# Side-chain replacements in a minibinder against a plant cysteine proteinase inhibitor

The target is a cysteine proteinase inhibitor from Mesangiospermae.

Target sequence: MATLAGGIYDSASQNSSKVEELARFAIDEHNKKANATLELVGVVKVKEQVVAGQMYYLTLEAKESNGEKKLYEAKIWVKPWMDFKELQEFKELDDSLAA

Starting binder: QKLKDLYSDKERLRLGMRYLQLLYENKKDEKEFNEVIKNIKGRDDKKAIEKIKKAADRHLKKIDKYGDKYGPDSKEVKKAISEYGDEVLDIIDQ

Folding the sequences together gives this model.
């Protein structure tokens, strides 16, 4: 069967291991830049966009040092041909119920 | 019927990017890429693989240049990526 993506596309084109790595990268970069101490709890949502590489929009749950959990959105630019990744934006989301 | 005609513009863009990812993410992914092409063509085609790799080099230069010049989400970048995807599918069809 000629597949949906000509044999290349699959719904698992990004695996959970890669998404986890990007989430940890975003937390680490944010912590360094903002002198923060967030701990990654988990990835709630992943969205991708093709750019000059791949842009990942991750909705992350992370915990502050006081134990409070909050949601964040991280925007990460990746160029697979040169081992490049860069945190473009990291912002706290208001209550997800409002979205 | 050409393979690229089976896909929308958005899907061809994603295919272009996916081919680049498979080619350049570690050696294990390169073997996966070769197997994907073999499965699509129904046979090993070493010349097609070489053409696909050469096309990647040409298009990556454009993608990087246009990303710097017009921005990474520009229409020029997306066109260059889609053109690579289209070229790969054209090579596979031969």
């Amino acid at each position: 069967m000629a597949t949906l993506a000509g044999g290349i596309y699959d719904s698992a084109s990004q695996n959970s291991s890669k998404v986890e790595e990007l989430a940890r990268f975003a937390i680490d970069e944010h912590n360094k830049k903002a002198n923060a101490t967030l701990e990654l709890v988990g990835v709630v949502k992943v969205k991708e966009q093709v750019v000059a590489g791949q842009m990942y929009y991750l909705t992350l749950e992370a915990k502050e040092s006081n134990g409070e959990k909050k949601l964040y959105e991280a925007k990460i630019w990746v160029k697979p041909w040169m081992d490049f990744k860069e945190l473009q934006e990291f912002k706290e989301l208001d209550d997800s119920l409002a979205a | 019927q050409k393979l690229k005609d089976l896909y929308s513009d958005k899907e061809r863009l994603r295919l272009g990017m996916r081919y680049l990812q498979l080619l350049y993410e570690n050696k294990k992914d390169e073997k996966e890429f070769n197997e994907v092409i073999k499965n699509i063509k129904g046979r090993d085609d070493k010349k097609a693989i070489e053409k696909i790799k050469k096309a990647a080099d040409r298009h990556l230069k454009k993608i990087d240049k246009y990303g710097d010049k017009y921005g990474p989400d520009s229409k020029e970048v997306k066109k260059a990526i889609s053109e690579y995807g289209d070229e790969v599918l054209d090579i596979i069809d031969q």

Every structure and binding outcome here is a computational prediction, and none has been measured.

## 1. V77F

Binder V77, in helix 4, rests against target A52. Compared with the starting design, our current lead, V77F is predicted to bind worse. The mutant has no reliable placement on the target, possibly because a phenyl ring needs more room than this spot offers.

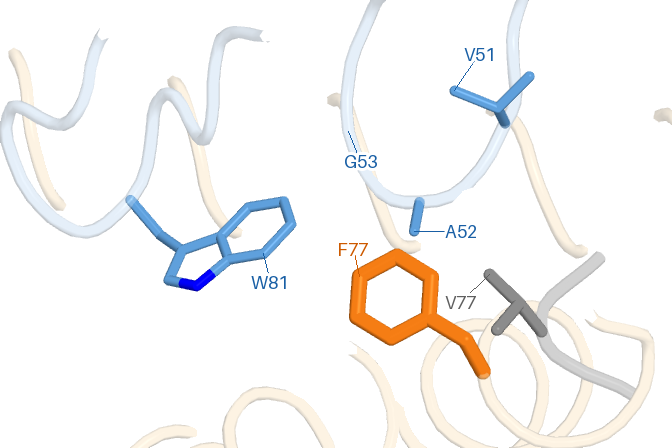
V77F, with the old side chain in gray, the new one in orange, and target V51, A52, G53 and W81 in blue. Throughout, dashed lines are the polar contacts of just the one model drawn; the discussion ignores those that don't recur across predictions.

## 2. L22F

Binder L22, in helix 1, touches target I8. With L22F, predicted engagement is essentially unchanged, so the current lead stays. The phenylalanine finds no lasting partner and binder M17 leaves target P80 and W81, which suggests that the lost contacts contribute little.

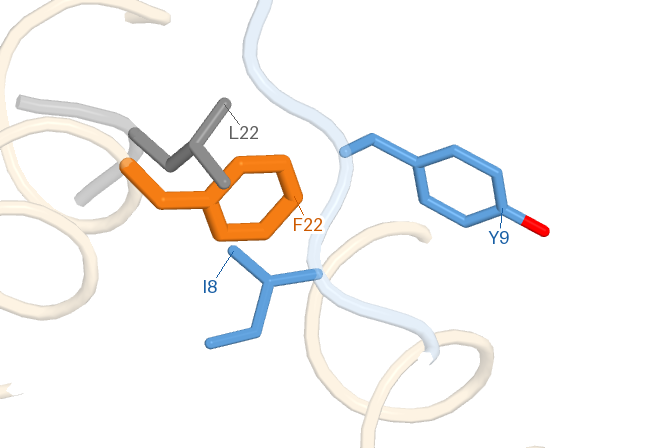
L22F beside target I8 and Y9.

## 3. R18N

Binder R18, one helical turn earlier, also lies against target I8. With R18N, predicted binding suffers. No dependable pose emerges to explain why, although asparagine is a poor helix former and may unsettle helix 1.

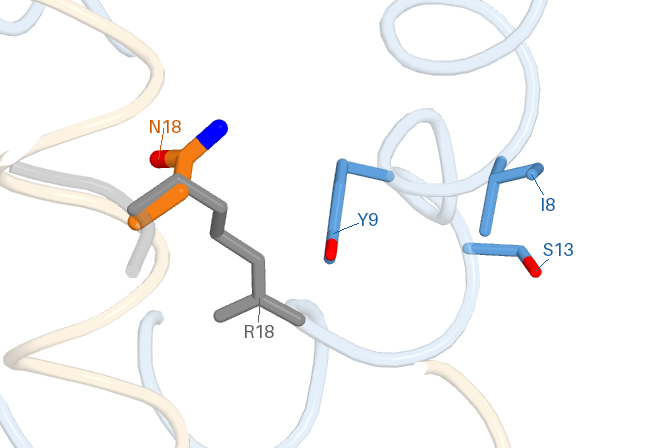
R18N with target I8, Y9 and S13.

## 4. R14W

Binder R14, in helix 1, only grazes target Y9 and V50. R14W leaves predicted affinity about where it is and is not kept. In a shifted pose the indole meets target I8 and Y9, while binder M17 and L22 give up contacts, so gains and losses may cancel.

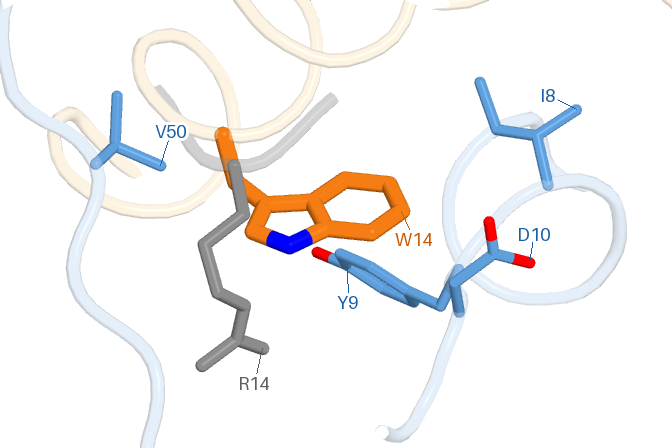
R14W among target I8, Y9, D10 and V50.

## 5. R18Q

This replacement puts glutamine in place of the binder arginine that lies against target I8. The mutant is predicted to bind about as tightly as the current lead, which stands. Q18 holds no persistent contact, and binder L22 and V36 also leave target I8. That patch therefore looks dispensable, and asparagine's penalty more likely reflects something like its lower helix propensity.

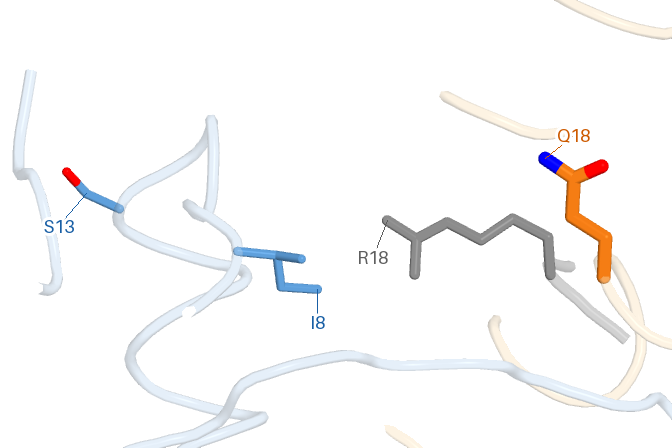
R18Q near target I8 and S13.

## 6. I63R

Binder I63, in helix 3, sits against target A52 and W81. Here I63R lowers predicted binding. The complex is no longer well defined, plausibly because a long, charged side chain suits this nonpolar surface poorly.

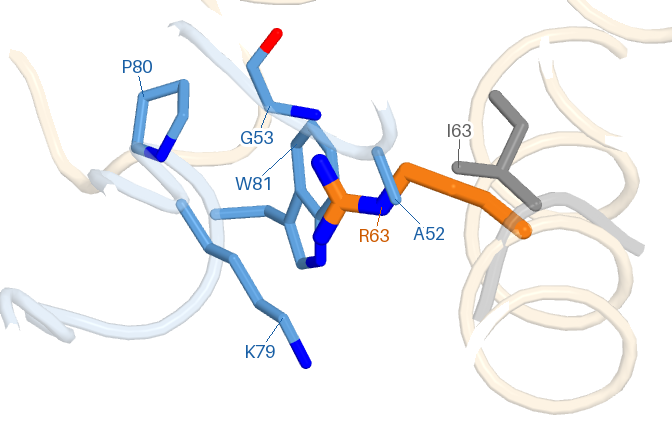
I63R overlaid on the earlier pose, with target A52, K79, P80 and W81.

## 7. K10E

Binder K10, early in helix 1, has no consistent partner on the target. K10E is predicted to bind better than the current lead and takes its place. The pose shifts, with E10 lying against target A5 and hydrogen bonding to the backbone of target G6. Binder L13 and K78 also reach this stretch. A carboxylate can accept hydrogen bonds from exposed backbone amides, which lysine cannot, and that may explain the gain.

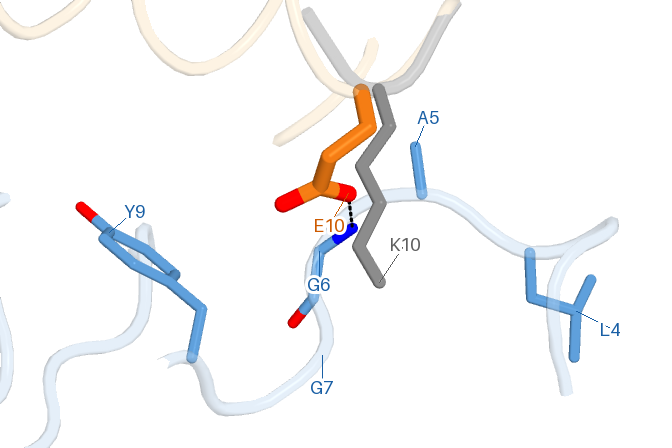
K10E by target L4, A5 and G6, with the old binder overlaid on the new pose.

## 8. E25K

In the current lead, binder E25 in helix 1 forms a salt bridge with target K18 and touches target P80. Predicted engagement wanes with E25K. The lysine finds no stable partner, the pose moves, and binder E10 loses its bond to target G6. In this background, reversing the charge probably costs the salt bridge without supplying a substitute.

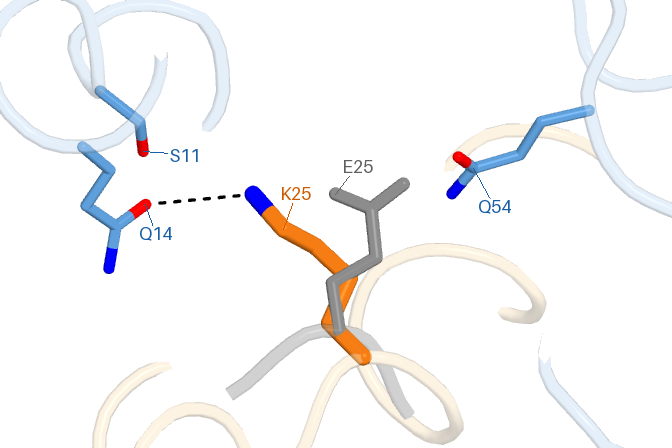
E25K with target S11, Q14 and Q54, the old binder overlaid on the new pose.

## 9. L13I

Binder L13, in helix 1, contacts both target A5 and V50. With L13I, modelled binding suffers. The isoleucine merely brushes target V50. Binder D64 and D68 gain salt bridges to target K79 in the shifted pose, but binder E10 loses its backbone bond. Branching nearer the main chain may fit this particular arrangement less well.

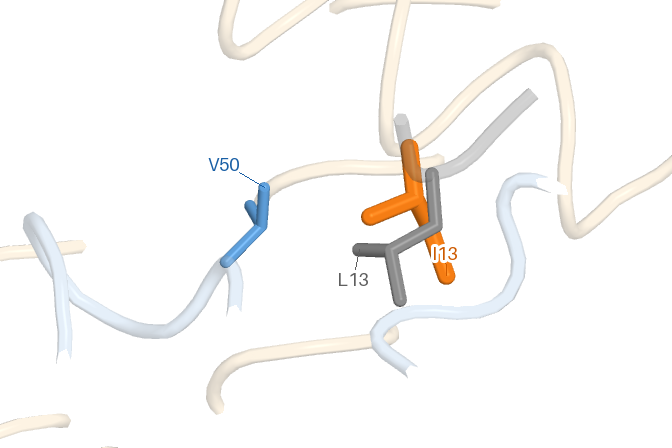
L13I beside target V50, with the old binder overlaid on the new pose.

## 10. R14W+E25Y+I63M

Binder R14 now touches target Y9, binder E25 meets target K18 and P80, and binder I63 meets target A52 and W81. Replacing all three greatly weakens predicted affinity. There is no trustworthy pose, and no single replacement can be blamed. R14W alone is neutral in the starting design, but that is a different background.

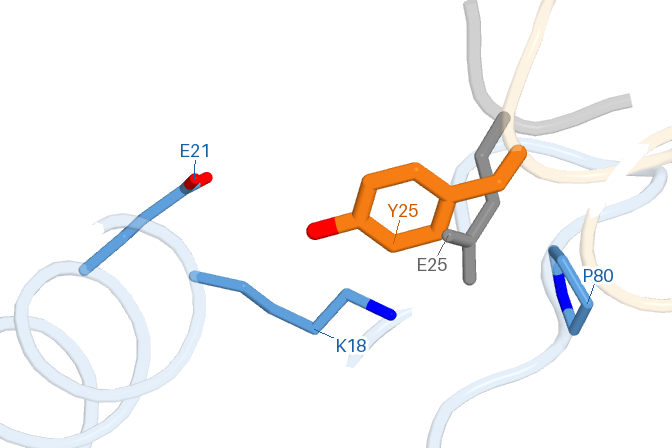
E25Y overlaid on the earlier pose, with target K18, E21 and P80.

## 11. E10M

Binder E10 touches target A5 and bonds to the backbone of target G6. The E10M mutant is expected to bind less tightly than the current lead. Methionine only skims target L4, and binder L13, I63 and K78 shed contacts, although salt bridges to target K79 appear. The likely cost is the loss of a good hydrogen bond acceptor.

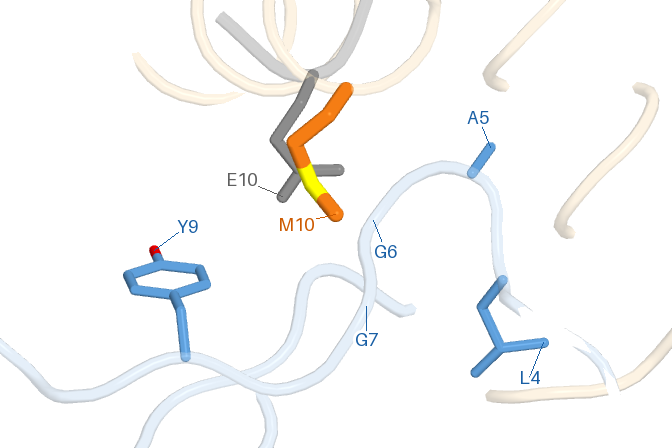
E10M next to target L4, A5 and G6.

## 12. E25D+I63F+K78F

These replacements alter binder E25, paired with target K18; binder I63, against target A52 and W81; and binder K78 in helix 4, bonded to the backbone of target G6. Here the combination sharply lowers predicted binding. The binder finds no convincing position. A shorter acid or either added ring could be responsible, and their effects cannot be separated.

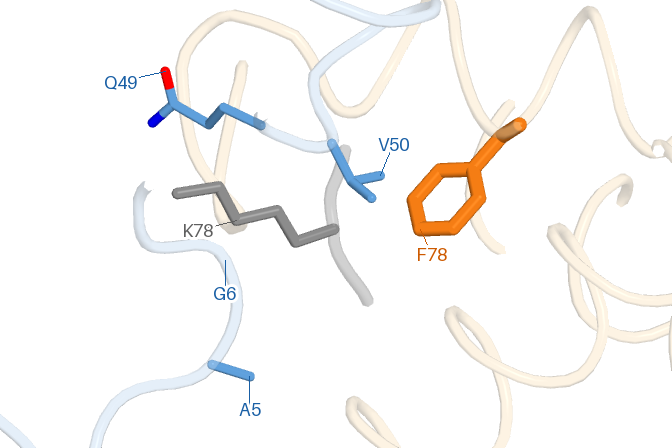
K78F overlaid on the earlier pose, with target A5, G6, Q49 and V50.

## 13. E10Q

E10Q keeps roughly the shape of the binder glutamate that meets target A5 and G6, but removes its charge. Against the current lead, it is predicted to bind worse. Q10 makes no sustained contact. With lysine, methionine and glutamine all behind glutamate, the carboxylate itself seems to matter.

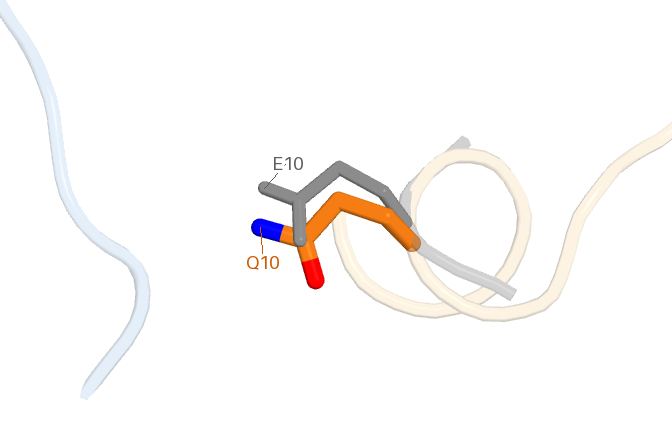
E10Q, with the old binder overlaid on the new pose and no target residue near enough to draw.

## 14. R14T+E25L+K78F

Binder R14 lies on target Y9, binder E25 on target K18 and P80, and binder K78 on target G6. With all three replaced, predicted engagement falls steeply. The pose is too uncertain to interpret. All the triple mutants so far disturb E25, and two share K78F, but none isolates a cause.

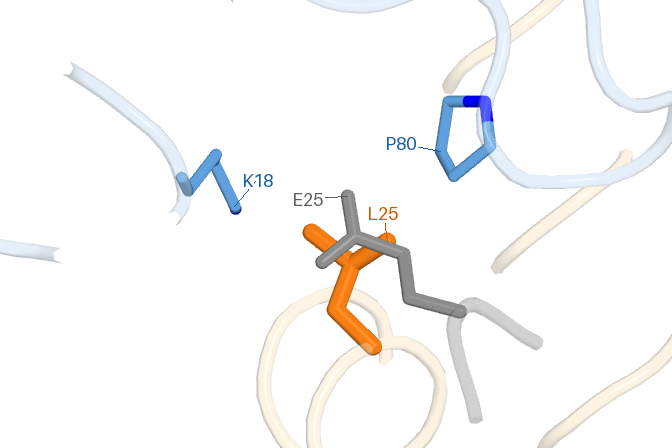
E25L overlaid on the earlier pose, with target K18 and P80.

## 15. I81W

Binder I81, in helix 4, leans on target V50. With I81W, predicted binding suffers badly. The tryptophan keeps that contact and adds a hydrogen bond to the backbone of target V51, yet binder M17 and I63 both lose target W81. The bulky indole may gain its local fit at the expense of neighboring packing.

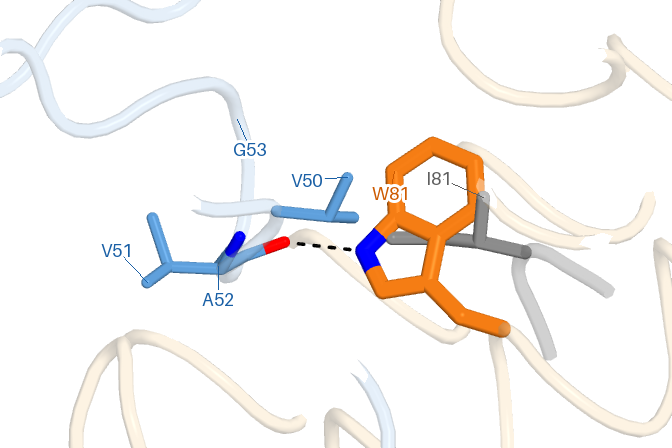
I81W against target V50, V51, A52 and G53.

## 16. I81Y

The same binder isoleucine on target V50 now becomes tyrosine. I81Y improves predicted affinity and joins K10E in the current lead. The ring covers target V50 and V51, and the side chain hydrogen bonds to the latter's backbone. As the pose shifts, binder D64 and D68 form salt bridges with target K79, while binder E10 releases target G6. Tyrosine seems to offer packing and a polar tip in a shape that fits better than indole.

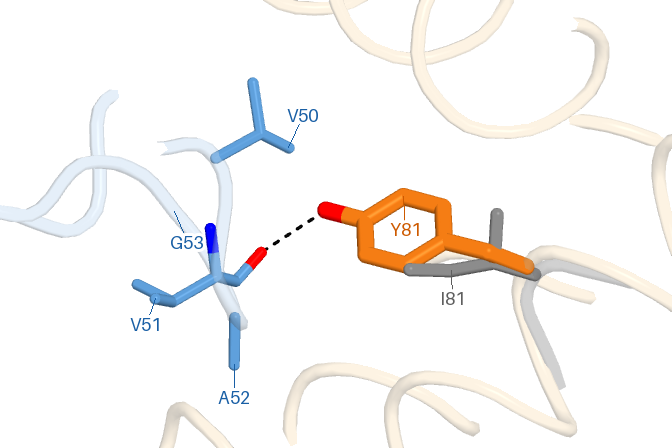
I81Y by target V50, V51, A52 and G53, with the old binder overlaid on the new pose.

## 17. L13I+Y19L+E25K

In helix 1 of the current lead, L13 and Y19 have no regular contact with the target, and E25 just reaches target Q54. The triple mutant is predicted to bind more tightly, and all three replacements are carried forward.

Binder I13 meets target A5, while binder L19 stays clear of the interface. Binder K25 forms a salt bridge with target E48 and lies along target Q54 and P80. Nearby, binder Q21 gains target V50 and Q54 as binder Y24 leaves target P80 and W81. L13I and E25K each score against the design when made alone earlier, so the pose that comes with Y81 may change what these positions need. No one replacement can take the credit.

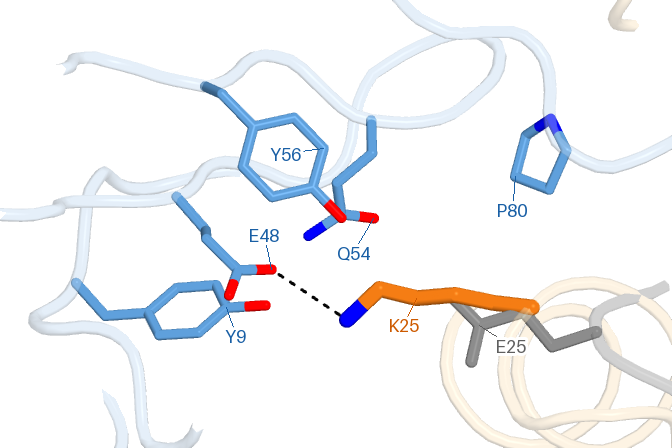
E25K with target E48, Q54, Y56 and P80, the old binder overlaid on the new pose.

## 18. Y81I

Y81I restores isoleucine where the binder's tyrosine covers target V50 and V51 and bonds to the V51 backbone. Here the reversal greatly lowers predicted binding. Isoleucine hardly reaches either valine, the pose moves, and binder E10, I13 and R14 lose contacts with target T3 and A5. The tyrosine apparently holds an orientation on which helix 1 also depends.

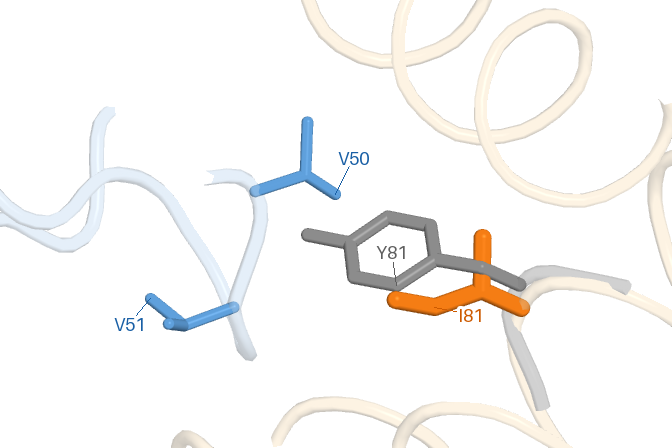
Y81I beside target V50 and V51, with the old binder overlaid on the new pose.

## 19. D73L

Binder D73, in the loop before helix 4, hydrogen bonds to target Q49 and touches target V51. D73L is predicted to bind worse than the current lead and is not kept. Leucine touches both residues but cannot make the hydrogen bond, and helix 1 again loses contacts with target T3 and A5. The polar link probably helps keep the binder in register.

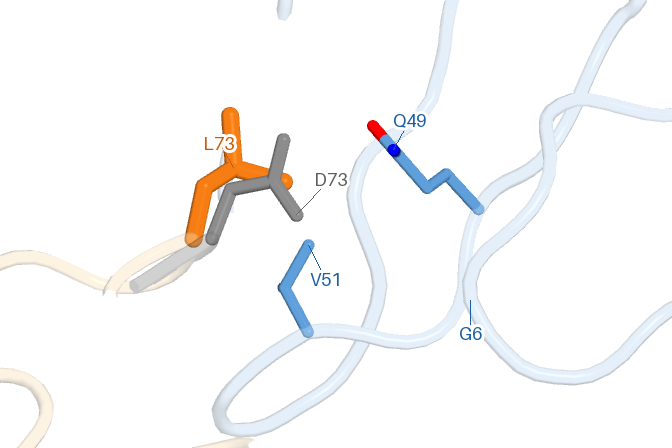
D73L with target G6, Q49 and V51.

## The best design and what the target wants

The best design is mutant 17, which carries K10E+L13I+Y19L+E25K+I81Y. It is predicted to bind far better than the start, with a confidently modelled interface.

Final binder: QKLKDLYSDEERIRLGMRLLQLLYKNKKDEKEFNEVIKNIKGRDDKKAIEKIKKAADRHLKKIDKYGDKYGPDSKEVKKAYSEYGDEVLDIIDQ

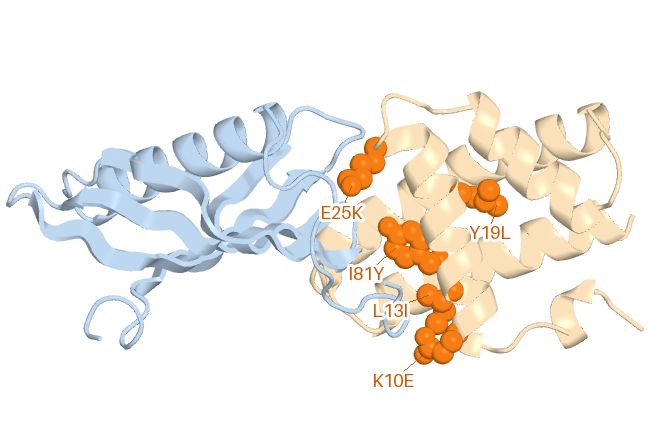
The final complex, with the target pale blue, the binder pale orange and the side chains that differ from the start as orange spheres.

The predictions favor a binder centered on target V50, V51 and A52. Tyrosine at binder position 81 is the best supported choice, combining packing with a backbone hydrogen bond. Around it, binder I63 and V77 put compact nonpolar side chains on target A52, binder P72 bonds to that alanine backbone to backbone, and binder D73 supplies a polar partner for target Q49.

On one flank, the target's N-terminal segment favors glutamate at binder position 10, which ends up bonded to the backbone of target A5, with binder I13, R14 and M17 alongside. On the other, binder L60 and D64 meet target W81, and the binder acids D64 and D68 pair with target K79, although these positions are never varied. Binder Q21 and K25 add polar links to target Q54 and E48, respectively. Binder I13 and K25 are favored only as a set with L19, once Y81 is present.

Contact with target I8 appears to earn little. In the binder, the predictions argue against phenylalanine at 77, tryptophan or isoleucine at 81, arginine at 63, asparagine at 18, and giving up the carboxylates at 10 and 73.